# Mutating a nanobody against an ArsR-type protein

The target is an ArsR-type helix-turn-helix domain protein from Bacillota. Its binding site spans helices, strands and loops, mixing acidic, polar and nonpolar side chains.

Target sequence: MSEAICDIRCFDSEKVETVQAELAAHNTFAISQLFKVLSDERRFKILYALTKQEQLCVCDLALIIGASVATTSHHLRALSKLSILTHEKVGKMVYYQLDNPVIEQLVLDAVAPEKEVVTYG

Starting nanobody: QVQLQESGGGLVQAGGSLRLSCAASGIIDNIRATAWYRQTPGKQRERIAIIRAKGYTVYVDSVKGRFTISRDDAKNTMYLQMNSLIPEDTAVYYCNLAMIADERPQNFWGRGTQVTVSS

Predicted structure:
Amino acid sequence: MSEAICDIRCFDSEKVETVQAELAAHNTFAISQLFKVLSDERRFKILYALTKQEQLCVCDLALIIGASVATTSHHLRALSKLSILTHEKVGKMVYYQLDNPVIEQLVLDAVAPEKEVVTYG
Amino acid sequence: QVQLQESGGGLVQAGGSLRLSCAASGIIDNIRATAWYRQTPGKQRERIAIIRAKGYTVYVDSVKGRFTISRDDAKNTMYLQMNSLIPEDTAVYYCNLAMIADERPQNFWGRGTQVTVSS
């Protein structure tokens, strides 16, 4: 740990200790990993599609996102390993569904009209 | 054949509450999701609340904190408790059941119930 040195004392130890205690109550690493998932445009498109259609197969998703089946399968496996998606075999097909309420809510909020950055026209 | 019937709609003053019910009949098995949608004239139907198979719920921002979706599996009935109603909540409300039947995904819809919130 590096020691921060100021020419004058510029920090409030009570505020610092309070916020540090509040941070310790959260798994900040796991939380940051969720945001990393959303930073990939193809993963975001997959997640958005599943907020619109409760179940989709890999071929549906590949066509929706404009990628190969192999690329799409890679994203789906990654999302499943993170417990963001689940899947089941239905007849001859494997269907994927959203399985994470935090991720689903973030996707919905990100595209909500009332959440848009106000643009002056 | 699965049939859904909504009830509990009507006229209410702003600030009031309503509870919508959606009764499902027929062979109900392997439910993947149950949801409430609403539609105003000239607009597309909007999903406002969903219960997914794992049991968690998700709401759109415009109803979060005011509406509560629930399900009674023993009665094959889904509910929408609507509190703190505003005129913008005026719409036809539809229930939706997403299930797997005959080894394929299927969706069923109710006929809708009108909710009118007066200012």
């Amino acid at each position: 740990m590096s020691e921060a040195i100021c020419d004058i004392r510029c920090f409030d130890s009570e505020k610092v200790e309070t916020v540090q205690a509040e941070l310790a109550a959260h798994n900040t690493f796991a939380i940051s990993q969720l945001f990393k998932v959303l930073s990939d445009e193809r993963r975001f498109k997959i997640l958005y599609a599943l907020t619109k259609q409760e179940q989709l197969c890999v071929c549906d998703l590949a066509l929706i996102i404009g990628a190969s089946v192999a690329t799409t399968s890679h994203h789906l496996r990654a999302l499943s390993k993170l417990s963001i998606l689940t899947h089941e075999k239905v007849g001859k097909m494997v269907y994927y569904q959203l399985d994470n309420p935090v991720i689903e809510q973030l996707v919905l909020d990100a595209v909500a009209p009332e959440k848009e950055v106000v643009t002056y026209g | 054949q699965v049939q859904l019937q909504e009830s509990g709609g009507g006229l209410v003053q702003a600030g009031g509450s309503l509870r919508l019910s959606c009764a499902a009949s027929g062979i109900i098995d392997n439910i993947r999701a149950t949801a409430w949608y609403r539609q105003t004239p000239g607009k597309q139907r909007e999903r406002i609340a969903i219960i997914r198979a794992k049991g968690y719920t998700v709401y759109v921002d415009s109803v979060k904190g005011r509406f509560t979706i629930s399900r009674d599996d023993a009665k094959n009935t889904m509910y929408l408790q609507m509190n703190s109603l505003i005129p913008e909540d005026t719409a036809v409300y539809y229930c939706n059941l997403a299930m797997i039947a005959d080894e394929r995904p299927q969706n069923f819809w109710g006929r809708g119930t009108q909710v009118t919130v007066s200012s």

Residues are numbered sequentially along each chain, not by an antibody scheme. Every mutation is in the nanobody, whose binding loops are CDR1, CDR2 and CDR3. All structures and changes in binding here are computed, not measured. Each candidate is built on and compared with the running best, initially the starting nanobody.

## Asn30His and Pro105Gln

Asn30 in CDR1 has no lasting target contact, while Pro105 in CDR3 rests against target Gln55 and Tyr95. Would swapping in histidine and glutamine, respectively, be an upgrade for binding?

Prediction: No, a downgrade. His30 finds no steady partner, and Gln105 keeps target Gln55 but loses Tyr95. Proline's ring may suit that aromatic neighbour better than a flexible amide does, though either mutation could be responsible.

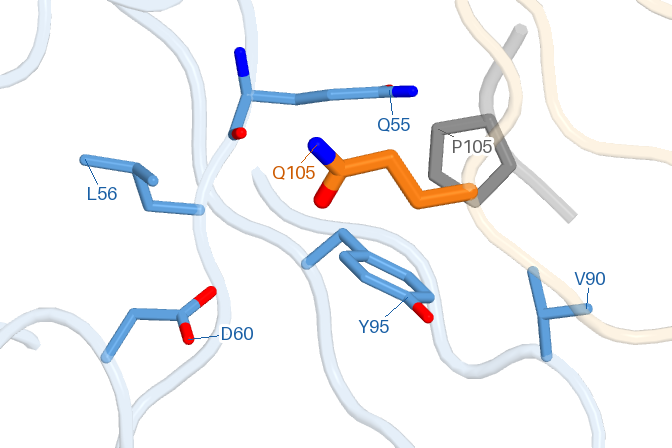
Pro105Gln is shown with the old side chain gray, the new one orange, and target residues including Gln55 and Tyr95 blue. Throughout, dashed lines are the polar contacts of just the one model drawn; some don't hold up in repeat predictions, and the text doesn't count them.

## Tyr56Trp

Tyr56 in CDR2 hydrogen-bonds to the target backbone at Leu98 and Asn100 and lies against Asp99 and Pro101. If tryptophan were adopted, would it be worth keeping?

Prediction: Not especially; binding barely changes. Trp56 covers target Asp99, Asn100 and Pro101 without the hydrogen bonds. Its broader ring may roughly compensate for losing the hydroxyl.

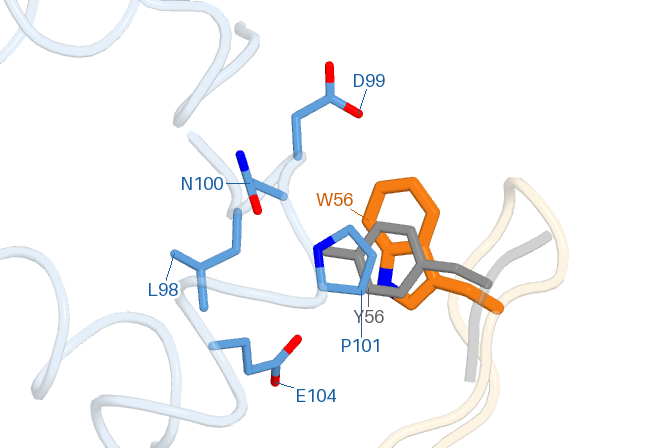
Tyr56Trp appears beside target Leu98, Asp99, Asn100 and Pro101.

## Arg52Pro

Arg52 in CDR2 forms a salt bridge with target Glu104, touches Leu98 and hydrogen-bonds to the backbone of Leu50. In which direction, if any, does binding move with proline here?

Prediction: Sharply downward, and the nanobody has no reliable modelled placement. Proline lacks arginine's charge and reach and restricts the backbone, so it probably removes an anchor and may distort the loop.

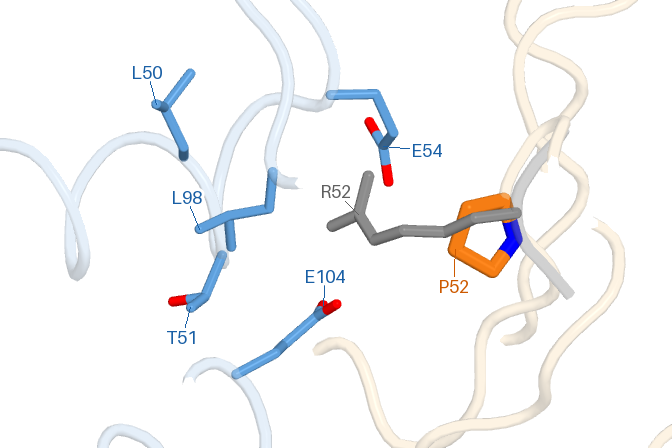
Arg52Pro is drawn with target Leu50, Glu54, Leu98 and Glu104.

## Ile50Gly and Val58Gly

In CDR2, Ile50 leans on target Glu54 and Val58 on target Glu104. What verdict describes the binding consequence of making both glycine?

Prediction: Decline. No dependable bound arrangement emerges. Glycine removes the branched side chains and loosens the backbone, either of which could unsettle this surface.

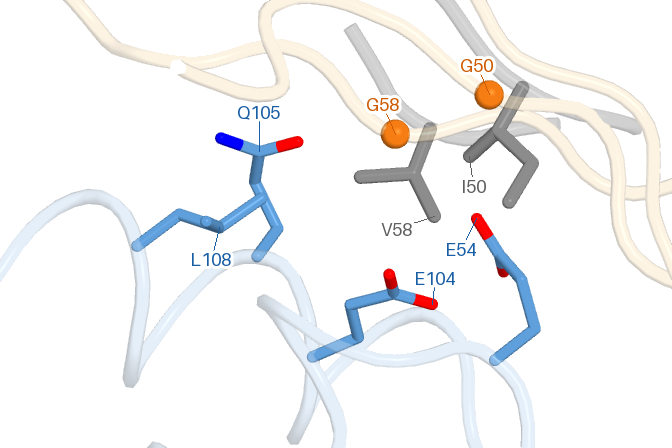
Ile50Gly and Val58Gly appear with target Glu54, Glu104, Gln105 and Leu108.

## Ala33Tyr and Pro105Ser

Ala33 in CDR1 only grazes target Glu54, and Pro105 sits against target Gln55 and Tyr95. With tyrosine and serine in their places, will the candidate bind worse?

Prediction: Yes, far worse, and its position on the target is uncertain. Tyrosine may crowd the interface, or serine may sacrifice proline's packing and rigidity. The starting nanobody remains the running best.

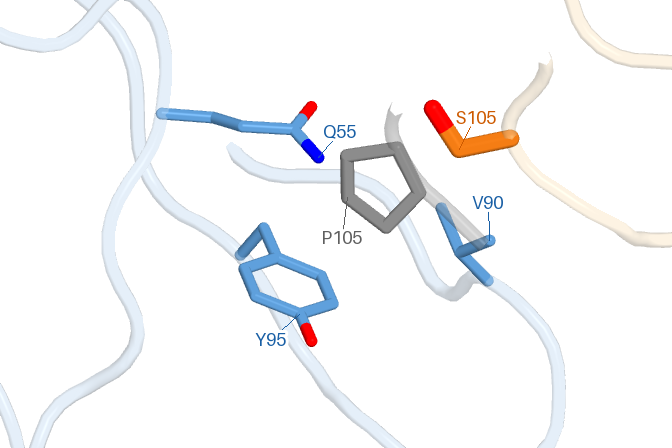
Pro105Ser is shown near target Gln55, Val90 and Tyr95.

## Arg32Lys and Glu103Asn

Arg32 in CDR1 touches target Gln55 and forms a salt bridge with Glu88. In CDR3, Glu103 rests on target Gly91. Suppose they become lysine and asparagine: is that an upgrade for binding?

Prediction: Yes, an upgrade, and both mutations enter the running best. Lys32 preserves arginine's contacts, Asn103 hydrogen-bonds to the backbone of target Gly91, and the backbone of nanobody Met99 gains a hydrogen bond to target Gln55. A short, neutral amide may fit the target loop better than glutamate, although neither mutation is tested alone.

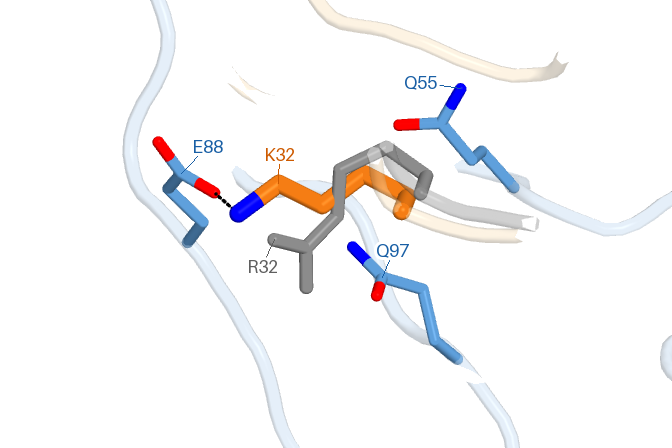
Arg32Lys appears with target Gln55, Glu88 and Gln97.

## Tyr56Asp

Tyr56 now lies across target Asp99, Asn100 and Pro101, hydrogen-bonding to the Asn100 backbone. Would aspartate here be worth keeping for binding?

Prediction: Yes, binding improves, making this the running best. Asp56 still touches target Pro101 but brings its negative charge near Asp99. Nanobody Ala33 settles against target Glu54. Meanwhile, nanobody Tyr37 and Arg47 lose their respective hydrogen bonds to target Glu54 and the Thr51 backbone, and nanobody Arg52 leaves target Leu98. These contacts do not explain the gain, though the aromatic ring appears dispensable.

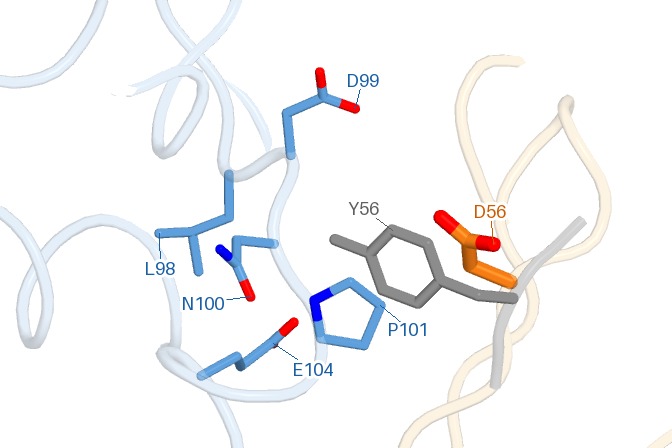
Tyr56Asp is drawn beside target Asp99, Asn100 and Pro101.

## Asp29Ser

Asp29 in CDR1 has no consistent partner on the target. Which way, if either, does binding shift with serine?

Prediction: Essentially neither way, so the running best stands. Ser29 also makes no lasting contact, which suggests that the charge here matters little.

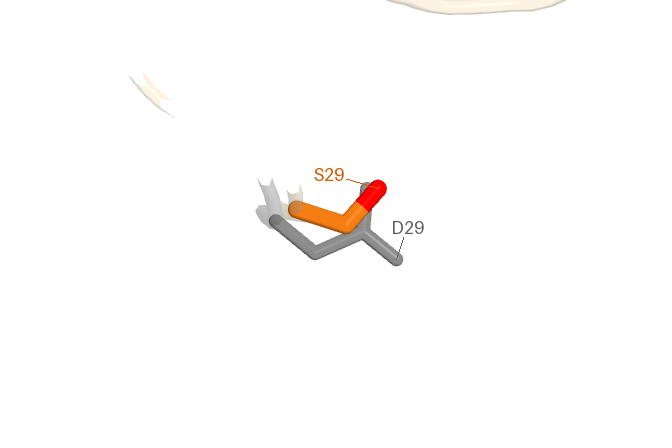
Asp29Ser is shown with no target residue close enough to draw.

## Ile50Lys, Asp56Phe and Ala98Pro

Ile50 brushes target Glu54, Asp56 touches target Pro101 near Asp99, and Ala98 in CDR3 sits against target Glu54. What do lysine, phenylalanine and proline at these positions do to binding?

Prediction: Decline, and a large one. Yet Lys50 forms salt bridges with target Glu54 and Glu104, while Phe56 and Pro98 retain their predecessors' packing partners. Nanobody Arg47 and Arg52 gain hydrogen bonds to the target backbone, and nanobody Lys64 pairs with target Asp109, although nanobody Ala33 loses target Glu54.

The contacts leave the decline unexplained. Stripping water from lysine or constraining CDR3 with proline might cost more than the new bonds repay.

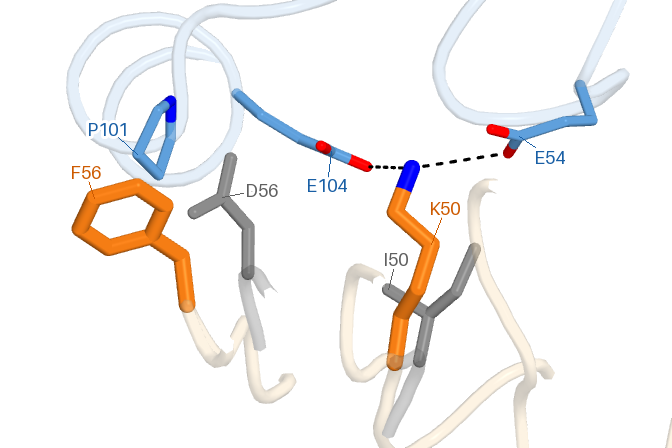
Ile50Lys and Asp56Phe appear with target Glu54, Pro101 and Glu104.

## Val58Gly

Val58 nestles against target Pro101 and Glu104. Will a candidate with glycine here as its only new mutation bind worse?

Prediction: Yes, far worse, with no trustworthy model of the complex. This isolates the valine's importance. It probably supplies a compact nonpolar surface for the target's proline ring and glutamate carbons, and may also steady the nanobody backbone.

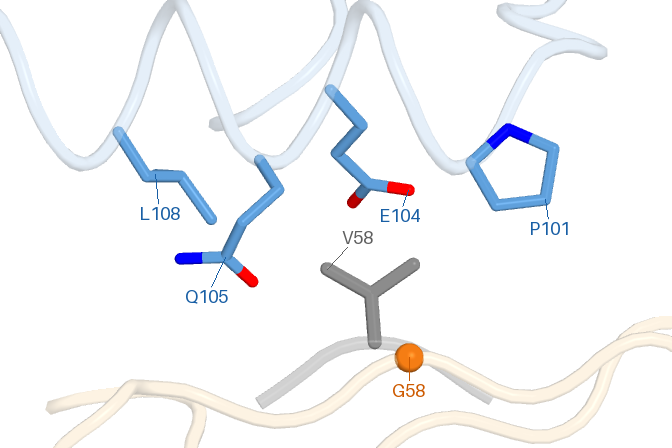
Val58Gly is shown with target Pro101, Glu104, Gln105 and Leu108.

## Asp29Ser, Ile31Val and Ile100Leu

Asp29 and Ile31 in CDR1 lack persistent target contacts, while Ile100 in CDR3 touches target Val90. Would swapping in serine, valine and leucine upgrade binding?

Prediction: Yes, an upgrade, and all three join the running best. Ser29 and Val31 remain without steady partners, but Leu100 reaches target Gln55, Glu88, Val90 and Tyr95. Elsewhere in the nanobody, Asn30 gains a hydrogen bond to target Glu88, Lys32 meets target Gln97, and Asn103 meets target Val90.

Leucine branches farther from the backbone than isoleucine and may fill this patch better. Asp29Ser alone changes little, but the contributions of Ile31Val and Ile100Leu cannot be separated.

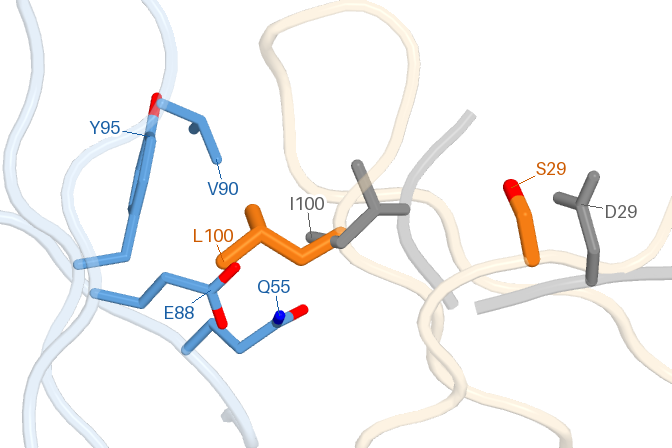
Ile100Leu and Asp29Ser are drawn with target Gln55, Glu88, Val90 and Tyr95.

## Arg104Tyr

Arg104 in CDR3 makes only glancing contact with target Val90. If tyrosine took its place, would it be worth keeping?

Prediction: No, binding declines steeply, and no convincing complex emerges. So slight a contact does not account for this. Arginine may support the loop's shape or offer favourable charge near an acidic site.

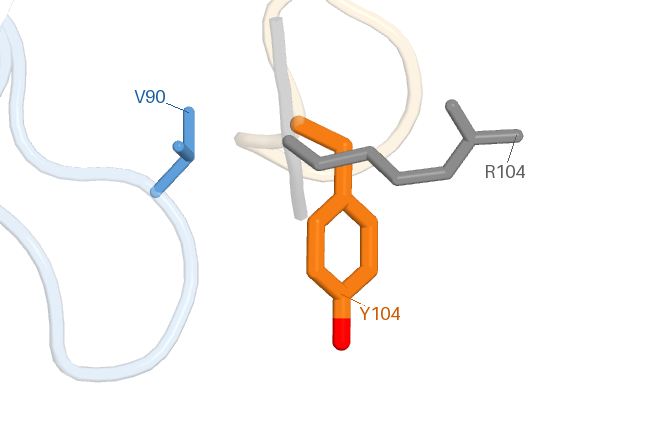
Arg104Tyr is laid onto the earlier design's pose beside target Val90.

## Asn30Arg and Ile50Gly

Asn30 now hydrogen-bonds to target Glu88, while Ile50 just reaches target Glu54. With arginine and glycine substituted, what is the direction of any change in binding?

Prediction: Strongly downward, leaving the bound geometry unresolved. Arginine could attract glutamate but may be too long here, and glycine may remove support beneath CDR2. Ile50Gly is never tested alone, so its share is uncertain.

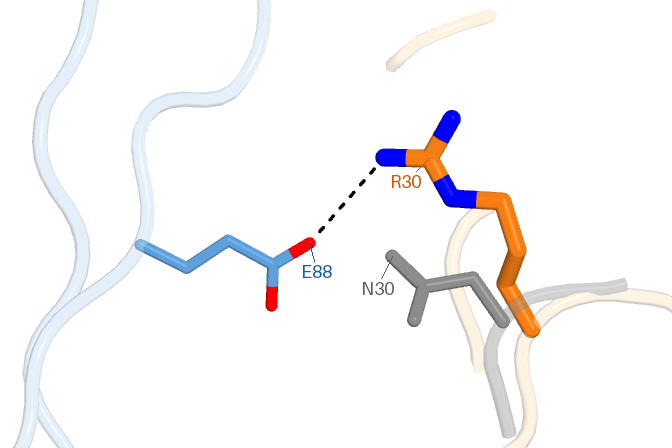
Asn30Arg appears near target Glu88.

## Arg52Val, Met99Gln and Leu100Trp

Arg52 forms salt bridges with target Glu54 and Glu104. In CDR3, Met99 skims target Gln55, and Leu100 fills the patch around target Val90 and Tyr95. Which word sums up the effect of valine, glutamine and tryptophan on binding?

Prediction: Decline, a severe one. The nanobody cannot be placed with confidence. Valine cannot form arginine's salt bridges, and tryptophan may overfill leucine's space, but the individual effects are unknown.

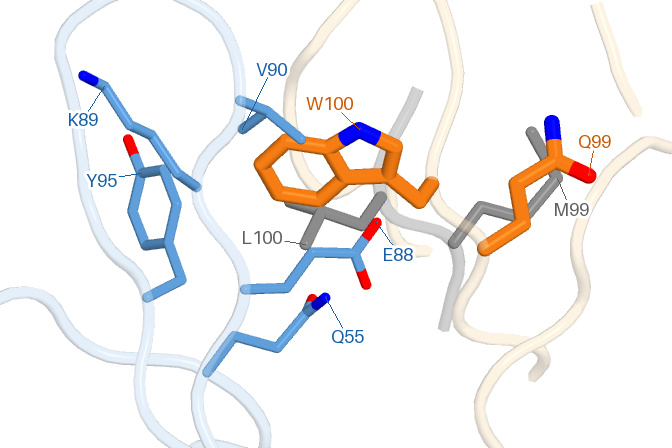
Leu100Trp and Met99Gln are laid onto the earlier design's pose near target Gln55, Glu88, Val90 and Tyr95.

## Ala98Leu

The methyl group of Ala98 sits against target Glu54. Is a candidate with leucine here going to bind worse?

Prediction: Yes, much worse, with no well-defined binding position. The likely reason is crowding, since a space that accepts a methyl group may not hold leucine.

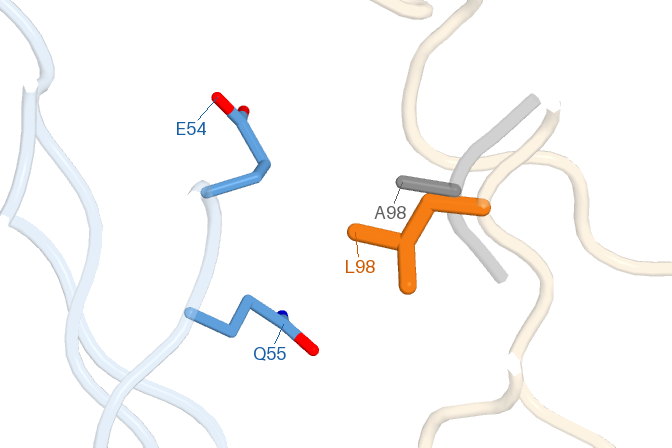
Ala98Leu is shown beside target Glu54 and Gln55.

## Val58Asn and Met99Gly

Val58 contacts target Pro101 and Glu104, while Met99 lightly touches target Gln55. Suppose asparagine and glycine replace them: would that be an upgrade for binding?

Prediction: No, a major downgrade, and the complex is too uncertain to assign contacts. Polar asparagine may be a poor substitute for valine's nonpolar surface, and glycine may also loosen CDR3.

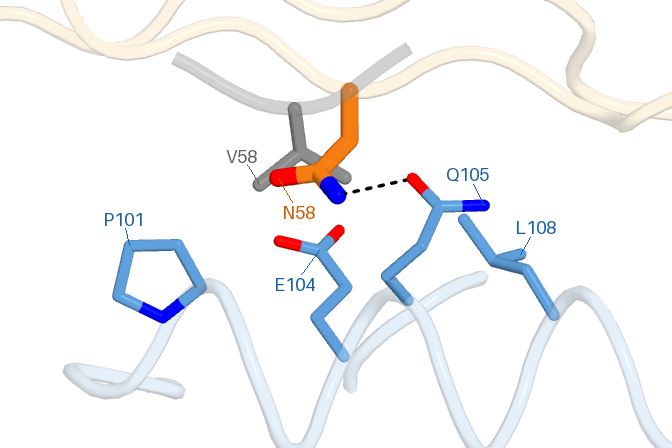
Val58Asn appears with target Pro101, Glu104, Gln105 and Leu108.

## The resulting design

The overall best carries Asp29Ser, Ile31Val, Arg32Lys, Tyr56Asp, Ile100Leu and Glu103Asn. It is predicted to bind far better than the starting nanobody, with moderate confidence in its modelled interface.

Final sequence: QVQLQESGGGLVQAGGSLRLSCAASGIISNVKATAWYRQTPGKQRERIAIIRAKGDTVYVDSVKGRFTISRDDAKNTMYLQMNSLIPEDTAVYYCNLAMLADNRPQNFWGRGTQVTVSS

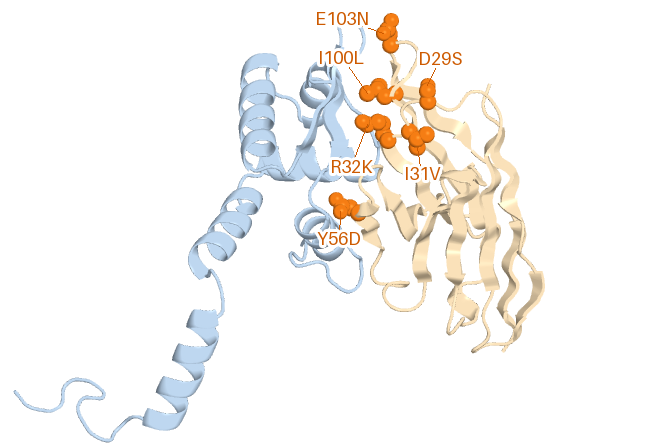
The whole final complex shows the target in pale blue and the nanobody in pale orange, with side chains that differ from the start as orange spheres.

## What this target wants from a binder

The predictions favor positive side chains placed opposite the target's acids: nanobody Lys32 at target Glu88, Arg47 at target Glu104, Arg52 at target Glu54 and Glu104, and Lys54 at target Asp99. Charge alone is an incomplete guide, since nanobody Asp56 is favored over tyrosine despite an acidic neighbour, and the Lys50 candidate fares poorly despite added salt bridges.

They also favor closely fitted nonpolar residues on the nanobody: Val58 against target Pro101 and Glu104, small Ala33 and Ala98 beside target Glu54, and Leu100 and Pro105 around target Gln55 and Tyr95. Nanobody Asn30 and Asn103 supply neutral amides for hydrogen bonds to target Glu88 and the Gly91 backbone.

The clearest things to avoid, each predicted to be very costly alone, are Arg52Pro, Val58Gly, Ala98Leu and Arg104Tyr. Combined mutations argue more tentatively against adding bulk at nanobody positions 33 and 100 or replacing its Ile50 and Pro105.